# Fitting a nanobody to a bacterial GIY-YIG domain

A surface that mixes greasy side chains, exposed backbone and charges of both signs asks a lot of a binder, which must cover the nonpolar parts without leaving polar groups buried and unpaired. That was the problem on this bacterial GIY-YIG domain-containing protein, where the site spanned strands, helices and loops. Every structure and binding outcome here came from computation, and nothing was measured.

The target: MGTRQYWTYILVSGSGNAMYIGVTNDLERRIWEHRNGQGSEFARKYRATRLVYAEEYDNPNDAIAREKQLKGWRRERKNELVRTINPEFRDLMPSE

The starting nanobody: EVQLVESGGGLVQAGGSLRLSCVASGIKGRSMNMAWYRQPPGNERDWVATIFIYSIVYADSVKGRFTVSRDNAKNTLYLQMNSLEPEDTATYYCWDQRNAIWGQGTLVTVSS

Computed backbone of the complex, before any changes:
């Protein structure tokens, strides 16, 4: 088992109006769960399944702290963060 | 200390090709998310492309002409630039999200 990885990530709905922020230790599996209706109730209700941003951490407490910080930001500030690596809000984990 | 060093820049004629490298040193663990940016003379730094875990996404202005690849064994990110245009003239930077660091940049000049 290599170095543990933790992720703070952002999903958006197809229209981009709904935004979900989460934490996981297995990003690929978690995104699959969201896309198969097994994610959070919020993400399922609004079909927030497009991965537009993620940050990698070695420590789960750092990822959780970041999640809380981001949830407190206004939407435009979160959009600016996404634009630092994904200005076009493309799906970073396409299902093909 | 974590460090990114870009190389491969130079002077090239329009229509030509260059391959840039970004060598990462001192990185602990894997860097899953890296990006290329460029700063044209007198302008802001513009996003070029991102490699993220399972995908590579490109700015529309370079799509089809530029290709990103990665050699994890060498901790090296590559940018293959084909069909270069004078508008591609810029200092090219790599970015590592995990460590929040930029490289020093490598200058690409495309002459008409």
């Amino acid at each position: 088992m290599g170095t543990r990885q933790y992720w703070t990530y952002i999903l958006v709905s197809g229209s981009g109006n709904a935004m979900y922020i989460g934490v996981t230790n297995d990003l690929e599996r978690r995104i699959w769960e969201h896309r198969n209706g097994q994610g959070s109730e919020f993400a399922r209700k609004y079909r927030a399944t497009r991965l537009v941003y993620a940050e990698e951490y070695d420590n789960p407490n750092d990822a959780i702290a970041r999640e809380k910080q981001l949830k407190g930001w206004r939407r435009e500030r979160k959009n600016e963060l996404v634009r630092t690596i994904n200005p076009e809000f493309r799906d970073l984990m396409p299902s093909e | 200390e974590v460090q990114l060093v870009e190389s491969g820049g130079g002077l090239v004629q329009a229509g030509g090709s260059l391959r840039l490298s970004c060598v990462a040193s001192g990185i602990k663990g894997r860097s899953m998310n890296m990006a290329w940016y460029r700063q044209p003379p007198g302008n802001e730094r513009d996003w070029v492309a991102t490699i993220f875990i399972y995908s590579i996404v490109y700015a529309d202005s370079v799509k089809g002409r530029f290709t990103v690849s990665r050699d994890n064994a060498k901790n090296t990110l590559y940018l293959q630039m084909n069909s270069l245009e004078p508008e591609d003239t810029a200092t090219y930077y790599c970015w590592d999200q995990r460590n929040a660091i930029w490289g020093q940049g490598t200058l690409v000049t495309v002459s008409s």

Residues are numbered sequentially along each chain, without an antibody numbering scheme. Each candidate was built on the working design, the best so far, and compared with it. Mutations always belong to the binder.

## Met32Phe and Thr50Arg

Met32Phe with Thr50Arg appeared highly detrimental to predicted binding. Met32 in CDR1 had rested against target Trp7, and Thr50 in CDR2 had hydrogen-bonded to the backbone of target Ile85. The candidate could not be placed reliably, perhaps because a long arginine would crowd that backbone contact.

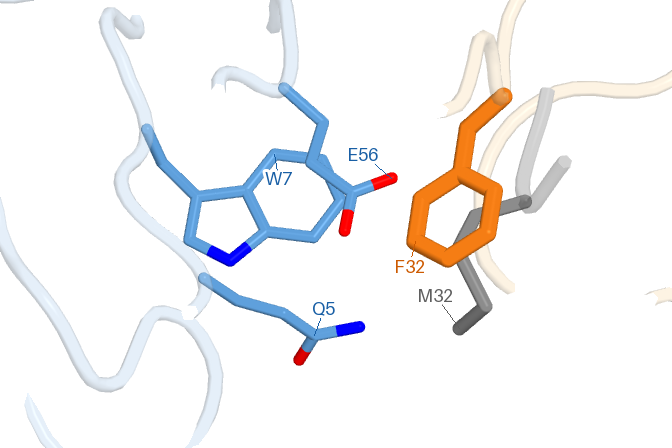
Met32Phe near target Gln5, Trp7 and Glu56, with the old side chain gray, the new one orange and target residues blue. In every panel, a dashed line is a polar contact in that particular model; only those that persist from model to model count as bonds in the text.

## Phe52Tyr, Ser55Asp and Gln97Thr

With Phe52Tyr, Ser55Asp and Gln97Thr in place, predicted binding was much weaker, and the pose was uncertain. Phe52 had lain among target Leu27, Leu51, Ala54 and Leu92, unpromising surroundings for an added hydroxyl. Ser55 and Gln97 had both supplied hydrogen bonds, so any of the three could have been responsible.

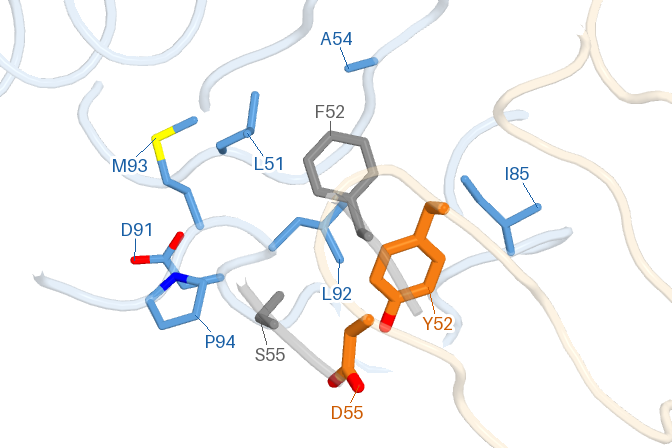
Phe52Tyr and Ser55Asp near target Leu51, Ala54 and Leu92.

## Val57Trp

Judged against the working design, Val57Trp diminished predicted binding. The CDR2 valine had touched target Arg90 and Leu92. No dependable pose emerged with tryptophan, whose rigid double ring may have been too large for the space.

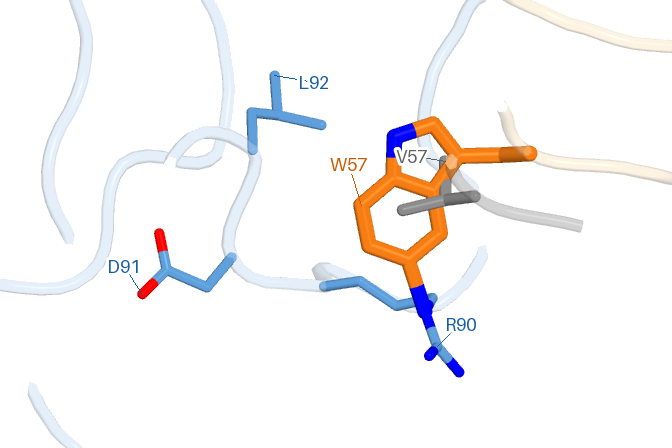
Val57Trp beside target Arg90, Asp91 and Leu92.

## Arg30Tyr, Ile53Pro and Arg98Asp

Arg30Tyr, Ile53Pro and Arg98Asp appeared very damaging in the prediction, which gave no trustworthy complex. Arg30 had only grazed the target, but Ile53 had contacted target Trp7, and Arg98 had formed salt bridges with target Glu56 and Asp58. An aspartate there would plausibly turn attraction into repulsion.

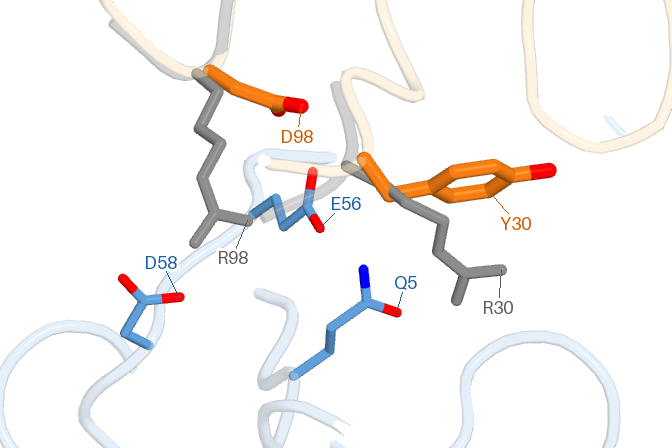
Arg98Asp and Arg30Tyr, laid onto the earlier pose, near target Gln5, Glu56 and Asp58.

## Phe52Ile

With Phe52Ile, predicted binding was stronger, and this became the working design. Isoleucine kept target Leu92 and reached Ile85, while neighboring binder Ile53 left target Trp7 for Leu27 and Ala54, both previously covered by the ring. The smaller side chain seemingly let CDR2 settle better, although Arg98 lost its salt bridge to target Glu56.

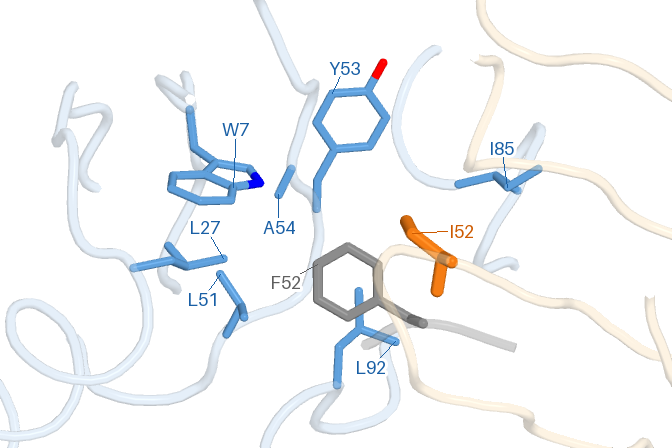
Phe52Ile among target Leu27, Ala54, Ile85 and Leu92.

## Asn33Pro and Gln97Glu

Asn33Pro with Gln97Glu brought no real change in predicted binding and was not kept. Proline gave up a hydrogen bond to the backbone of target Ala54 and sat against Glu55 and Ile85. Glutamate, in CDR3, lost hydrogen bonds to target Tyr53 and Glu55 but added contact with Leu81. Those bonds therefore seemed replaceable.

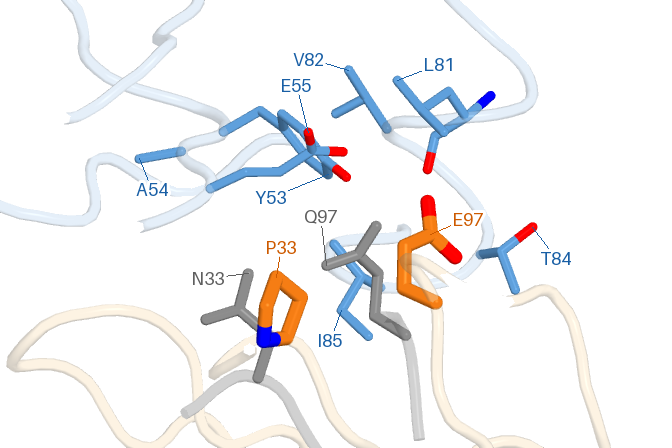
Gln97Glu and Asn33Pro near target Tyr53, Glu55, Leu81 and Ile85.

## Asn33Pro and Ile53Leu

Asn33Pro with Ile53Leu appeared detrimental to modelled binding. Leucine kept the contacts with target Leu27 and Ala54, but this time proline merely brushed Ala54. Binder positions 33 and 52 both lost their hold on target Ile85, which may explain the decline.

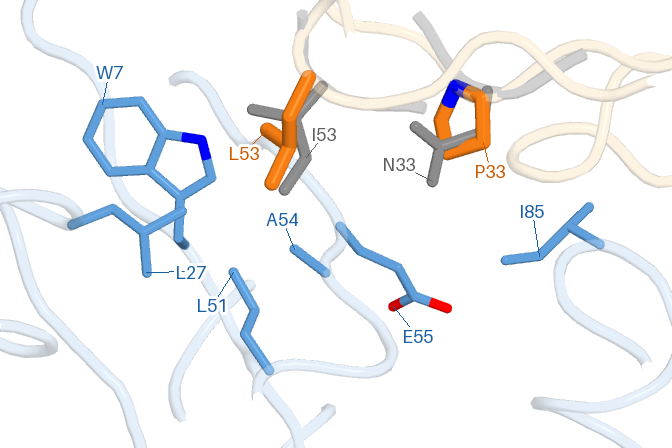
Ile53Leu and Asn33Pro near target Leu27, Ala54 and Ile85.

## Thr50Tyr, Ala59Lys and Trp95Thr

With Thr50Tyr, Ala59Lys and Trp95Thr, predicted binding was far weaker, with no reliable pose. Ala59 had been marginal, whereas Thr50 and Trp95 had hydrogen-bonded to the backbone of target Ile85 and Thr84, respectively. Enlarging one and shrinking the other may have spoiled the fit at this helix end.

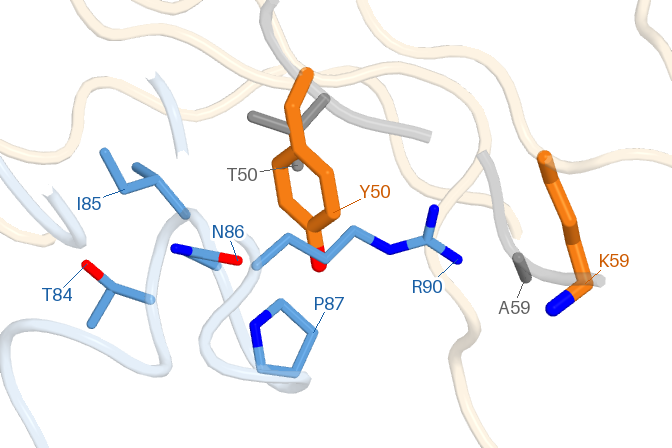
Thr50Tyr and Ala59Lys near target Thr84, Ile85 and Arg90.

## Tyr54Ile and Tyr58Gln

Against the working design, Tyr54Ile with Tyr58Gln sharply diminished predicted binding and left the pose unresolved. Binder Tyr54 had no persistent contact by then, and Tyr58 had bonded to target Arg90 through its backbone, which glutamine also has. The contacts did not explain this loss.

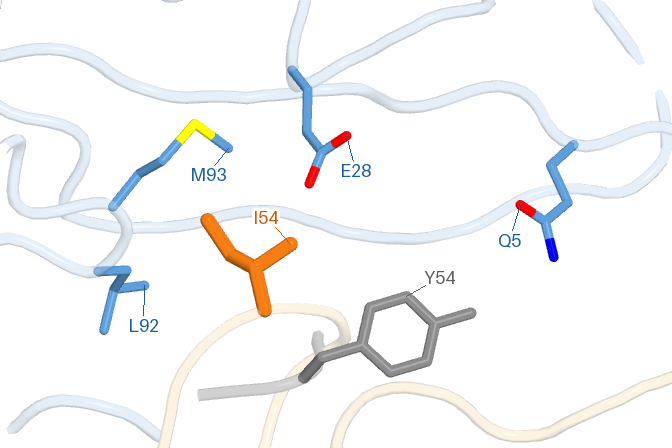
Tyr54Ile with target Glu28, Leu92 and Met93.

## Asn33Pro and Val57Leu

Asn33Pro with Val57Leu appeared beneficial to predicted binding, and both were carried forward. Proline traded the hydrogen bond to target Ala54 for contact with Tyr53, while keeping Ile85. Leucine shifted from target Arg90 to Asn86 and Leu92, perhaps gaining reach without tryptophan's bulk. Neither mutation was tested alone.

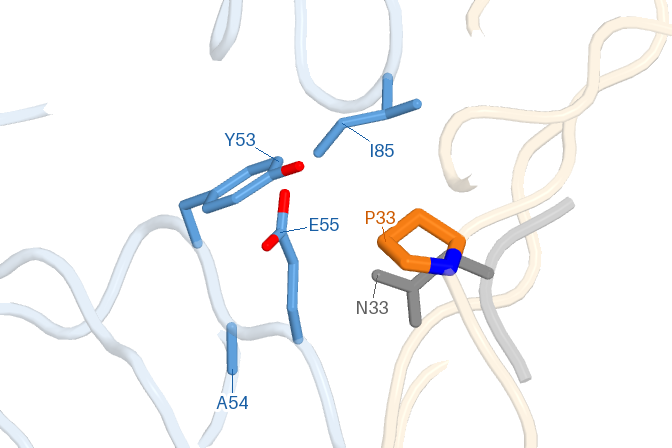
Asn33Pro beside target Tyr53, Ala54, Glu55 and Ile85.

## Ile53Leu

With Ile53Leu alone, predicted binding was about the same, so isoleucine stayed. Leucine added target Leu27 to the existing Ala54 and Leu92 contacts, while binder Pro33 lost target Tyr53. This nonpolar patch seemed to accept either isomer.

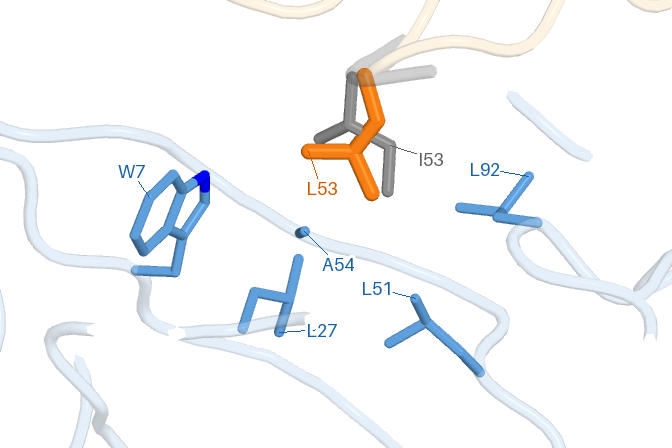
Ile53Leu among target Leu27, Ala54 and Leu92.

## Leu57Thr and Tyr58Pro

Relative to the working design, Leu57Thr with Tyr58Pro greatly diminished predicted binding. The shorter, more polar threonine touched target Arg90 instead of Asn86 and Leu92. Proline retained the backbone hydrogen bond to Arg90, but binder Pro33 and Ile52 both lost target Tyr53, suggesting a wider loosening.

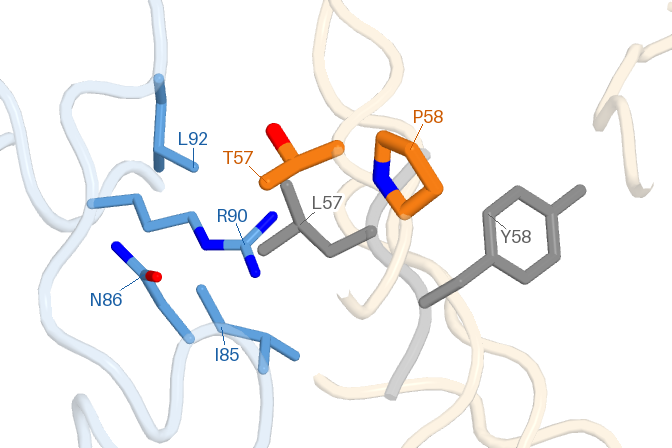
Leu57Thr and Tyr58Pro near target Asn86, Arg90 and Leu92.

## Ser31Glu, Ile52Thr and Ser55Asn

Ser31Glu, Ile52Thr and Ser55Asn appeared strongly detrimental to computed binding. Position 31 stayed peripheral, and Asn55 moved its hydrogen bond from the backbone of target Leu92 to that of Asp91. Ile52 had bridged target Tyr53, Ile85 and Leu92, but threonine only skimmed Leu92, and binder Ile53 lost its contacts too. New hydrogen bonds apparently could not replace that nonpolar packing.

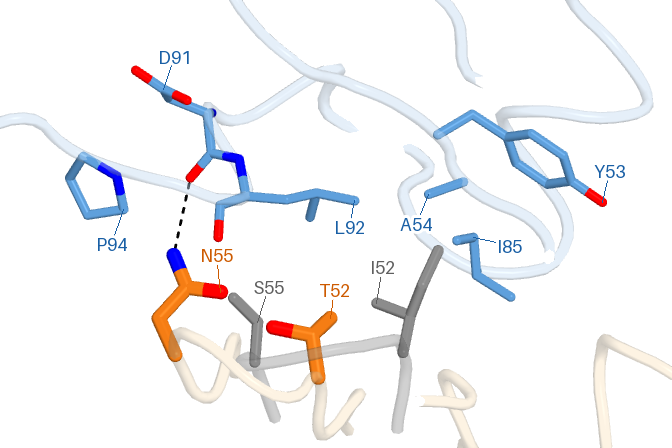
Ser55Asn and Ile52Thr near target Tyr53, Ile85, Asp91 and Leu92.

## Ile53Leu, Gln97Glu and Ala100Glu

With Ile53Leu, Gln97Glu and Ala100Glu, predicted binding was stronger, and all three joined the working design. Leu53 again reached target Leu27, and Glu97 lay against target Tyr53, Leu81 and Ile85 without glutamine's hydrogen bond. Ala100 had made no lasting contact, whereas Glu100 formed a salt bridge with target Arg77. That pairing was a plausible source of the gain, though it was never isolated, and binder Asp60 lost its bridge to target Arg90.

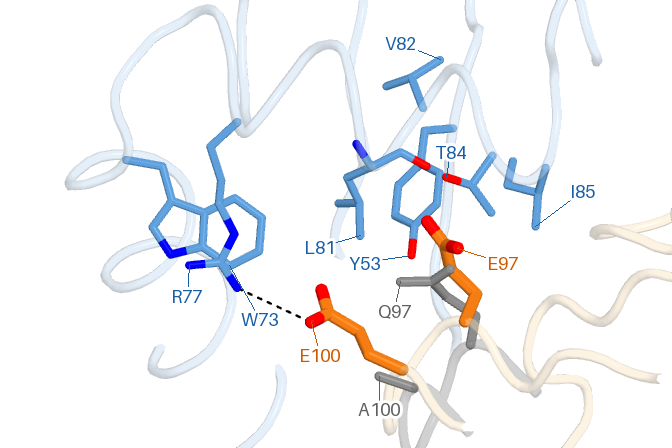
Gln97Glu and Ala100Glu near target Tyr53, Arg77, Leu81 and Ile85.

## Arg30Lys, Ser31Leu and Ser55Val

Compared with the working design, Arg30Lys, Ser31Leu and Ser55Val left predicted binding essentially unchanged and were dropped. Lys30 gained a salt bridge to target Asp58, Leu31 found no stable partner, and Val55 lost serine's hydrogen bond to target Leu92. Gains and losses may have cancelled.

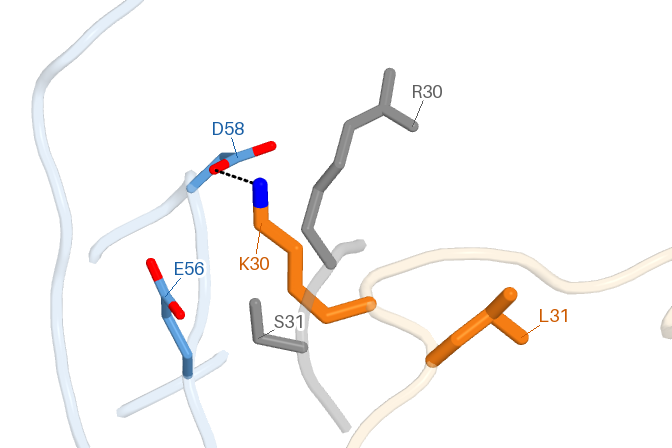
Arg30Lys and Ser31Leu near target Glu56 and Asp58.

## Asn99Arg

Asn99Arg appeared inconsequential for predicted binding and was not adopted. Neither side chain at this CDR3 position engaged the target consistently, so the added charge presumably had nothing to pair with.

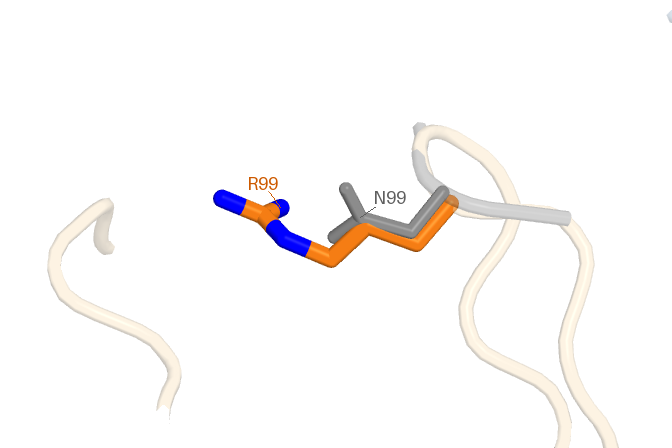
Asn99Arg, with no target residue close enough to draw.

## Arg30Lys

With Arg30Lys alone, predicted binding was about the same, and arginine remained. Where arginine had scarcely reached target Glu56, lysine touched it and formed a salt bridge with Asp58. Ion pairs at an interface's edge compete with water, which may be why this one added so little.

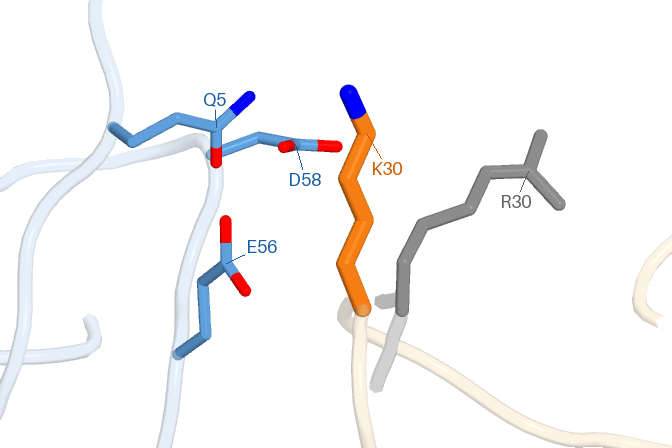
Arg30Lys near target Gln5, Glu56 and Asp58.

## Pro33Ser, Leu53Arg and Trp95Tyr

Judged against the working design, Pro33Ser, Leu53Arg and Trp95Tyr severely diminished predicted binding, and no credible pose remained. Pro33 had contacted target Glu55 and Ile85, and Trp95 had covered target Thr84. Arginine at 53 would put a charge among target Leu27, Ala54 and Leu92, a likely problem, though not one tested separately.

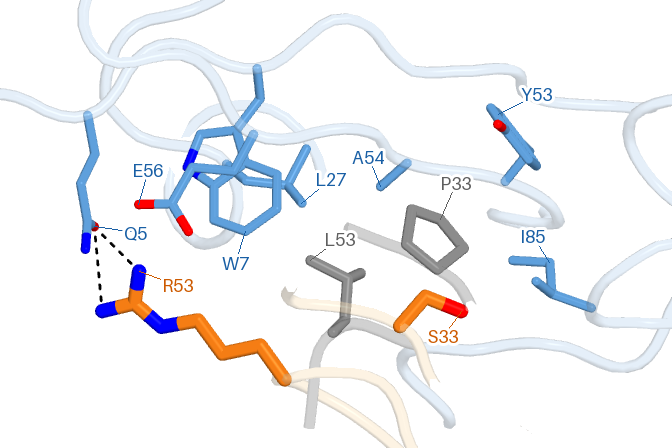
Leu53Arg and Pro33Ser near target Leu27, Ala54 and Ile85.

## The resulting nanobody

The best design carried Asn33Pro, Phe52Ile, Ile53Leu, Val57Leu, Gln97Glu and Ala100Glu. It had a confidently modelled interface and was predicted to bind far better than the starting nanobody.

Its sequence: EVQLVESGGGLVQAGGSLRLSCVASGIKGRSMPMAWYRQPPGNERDWVATIILYSILYADSVKGRFTVSRDNAKNTLYLQMNSLEPEDTATYYCWDERNEIWGQGTLVTVSS

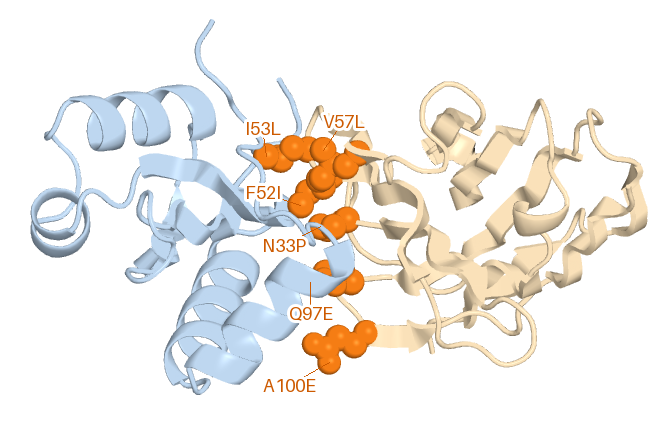
The final complex, with the target pale blue, the binder pale orange and the changed side chains as orange spheres.

## What this target wants

The predictions favor medium-sized aliphatic side chains in CDR2: isoleucine at binder position 52, leucine or isoleucine at 53, and leucine at 57. Together these covered target Leu92 and reached Leu27, Tyr53, Ala54 and Asn86. Only Phe52Ile improved the prediction as a single mutation.

Around target Thr84 and Ile85, the favored design kept Tyr37 and Thr50 as hydrogen-bond partners for the backbone, with Pro33, Trp95 and Glu97 supplying close packing. It also placed an acid at binder position 100, opposite target Arg77.

The predictions argue against tryptophan at 57. Less directly, since the mutations came in groups, they disfavor polar residues at 52, 53 and 57, bulk at 50, an acid at 98, and replacing Trp95 or Tyr58. Lysine at 30 and arginine at 99 offered no predicted advantage, even when the lysine made a new salt bridge.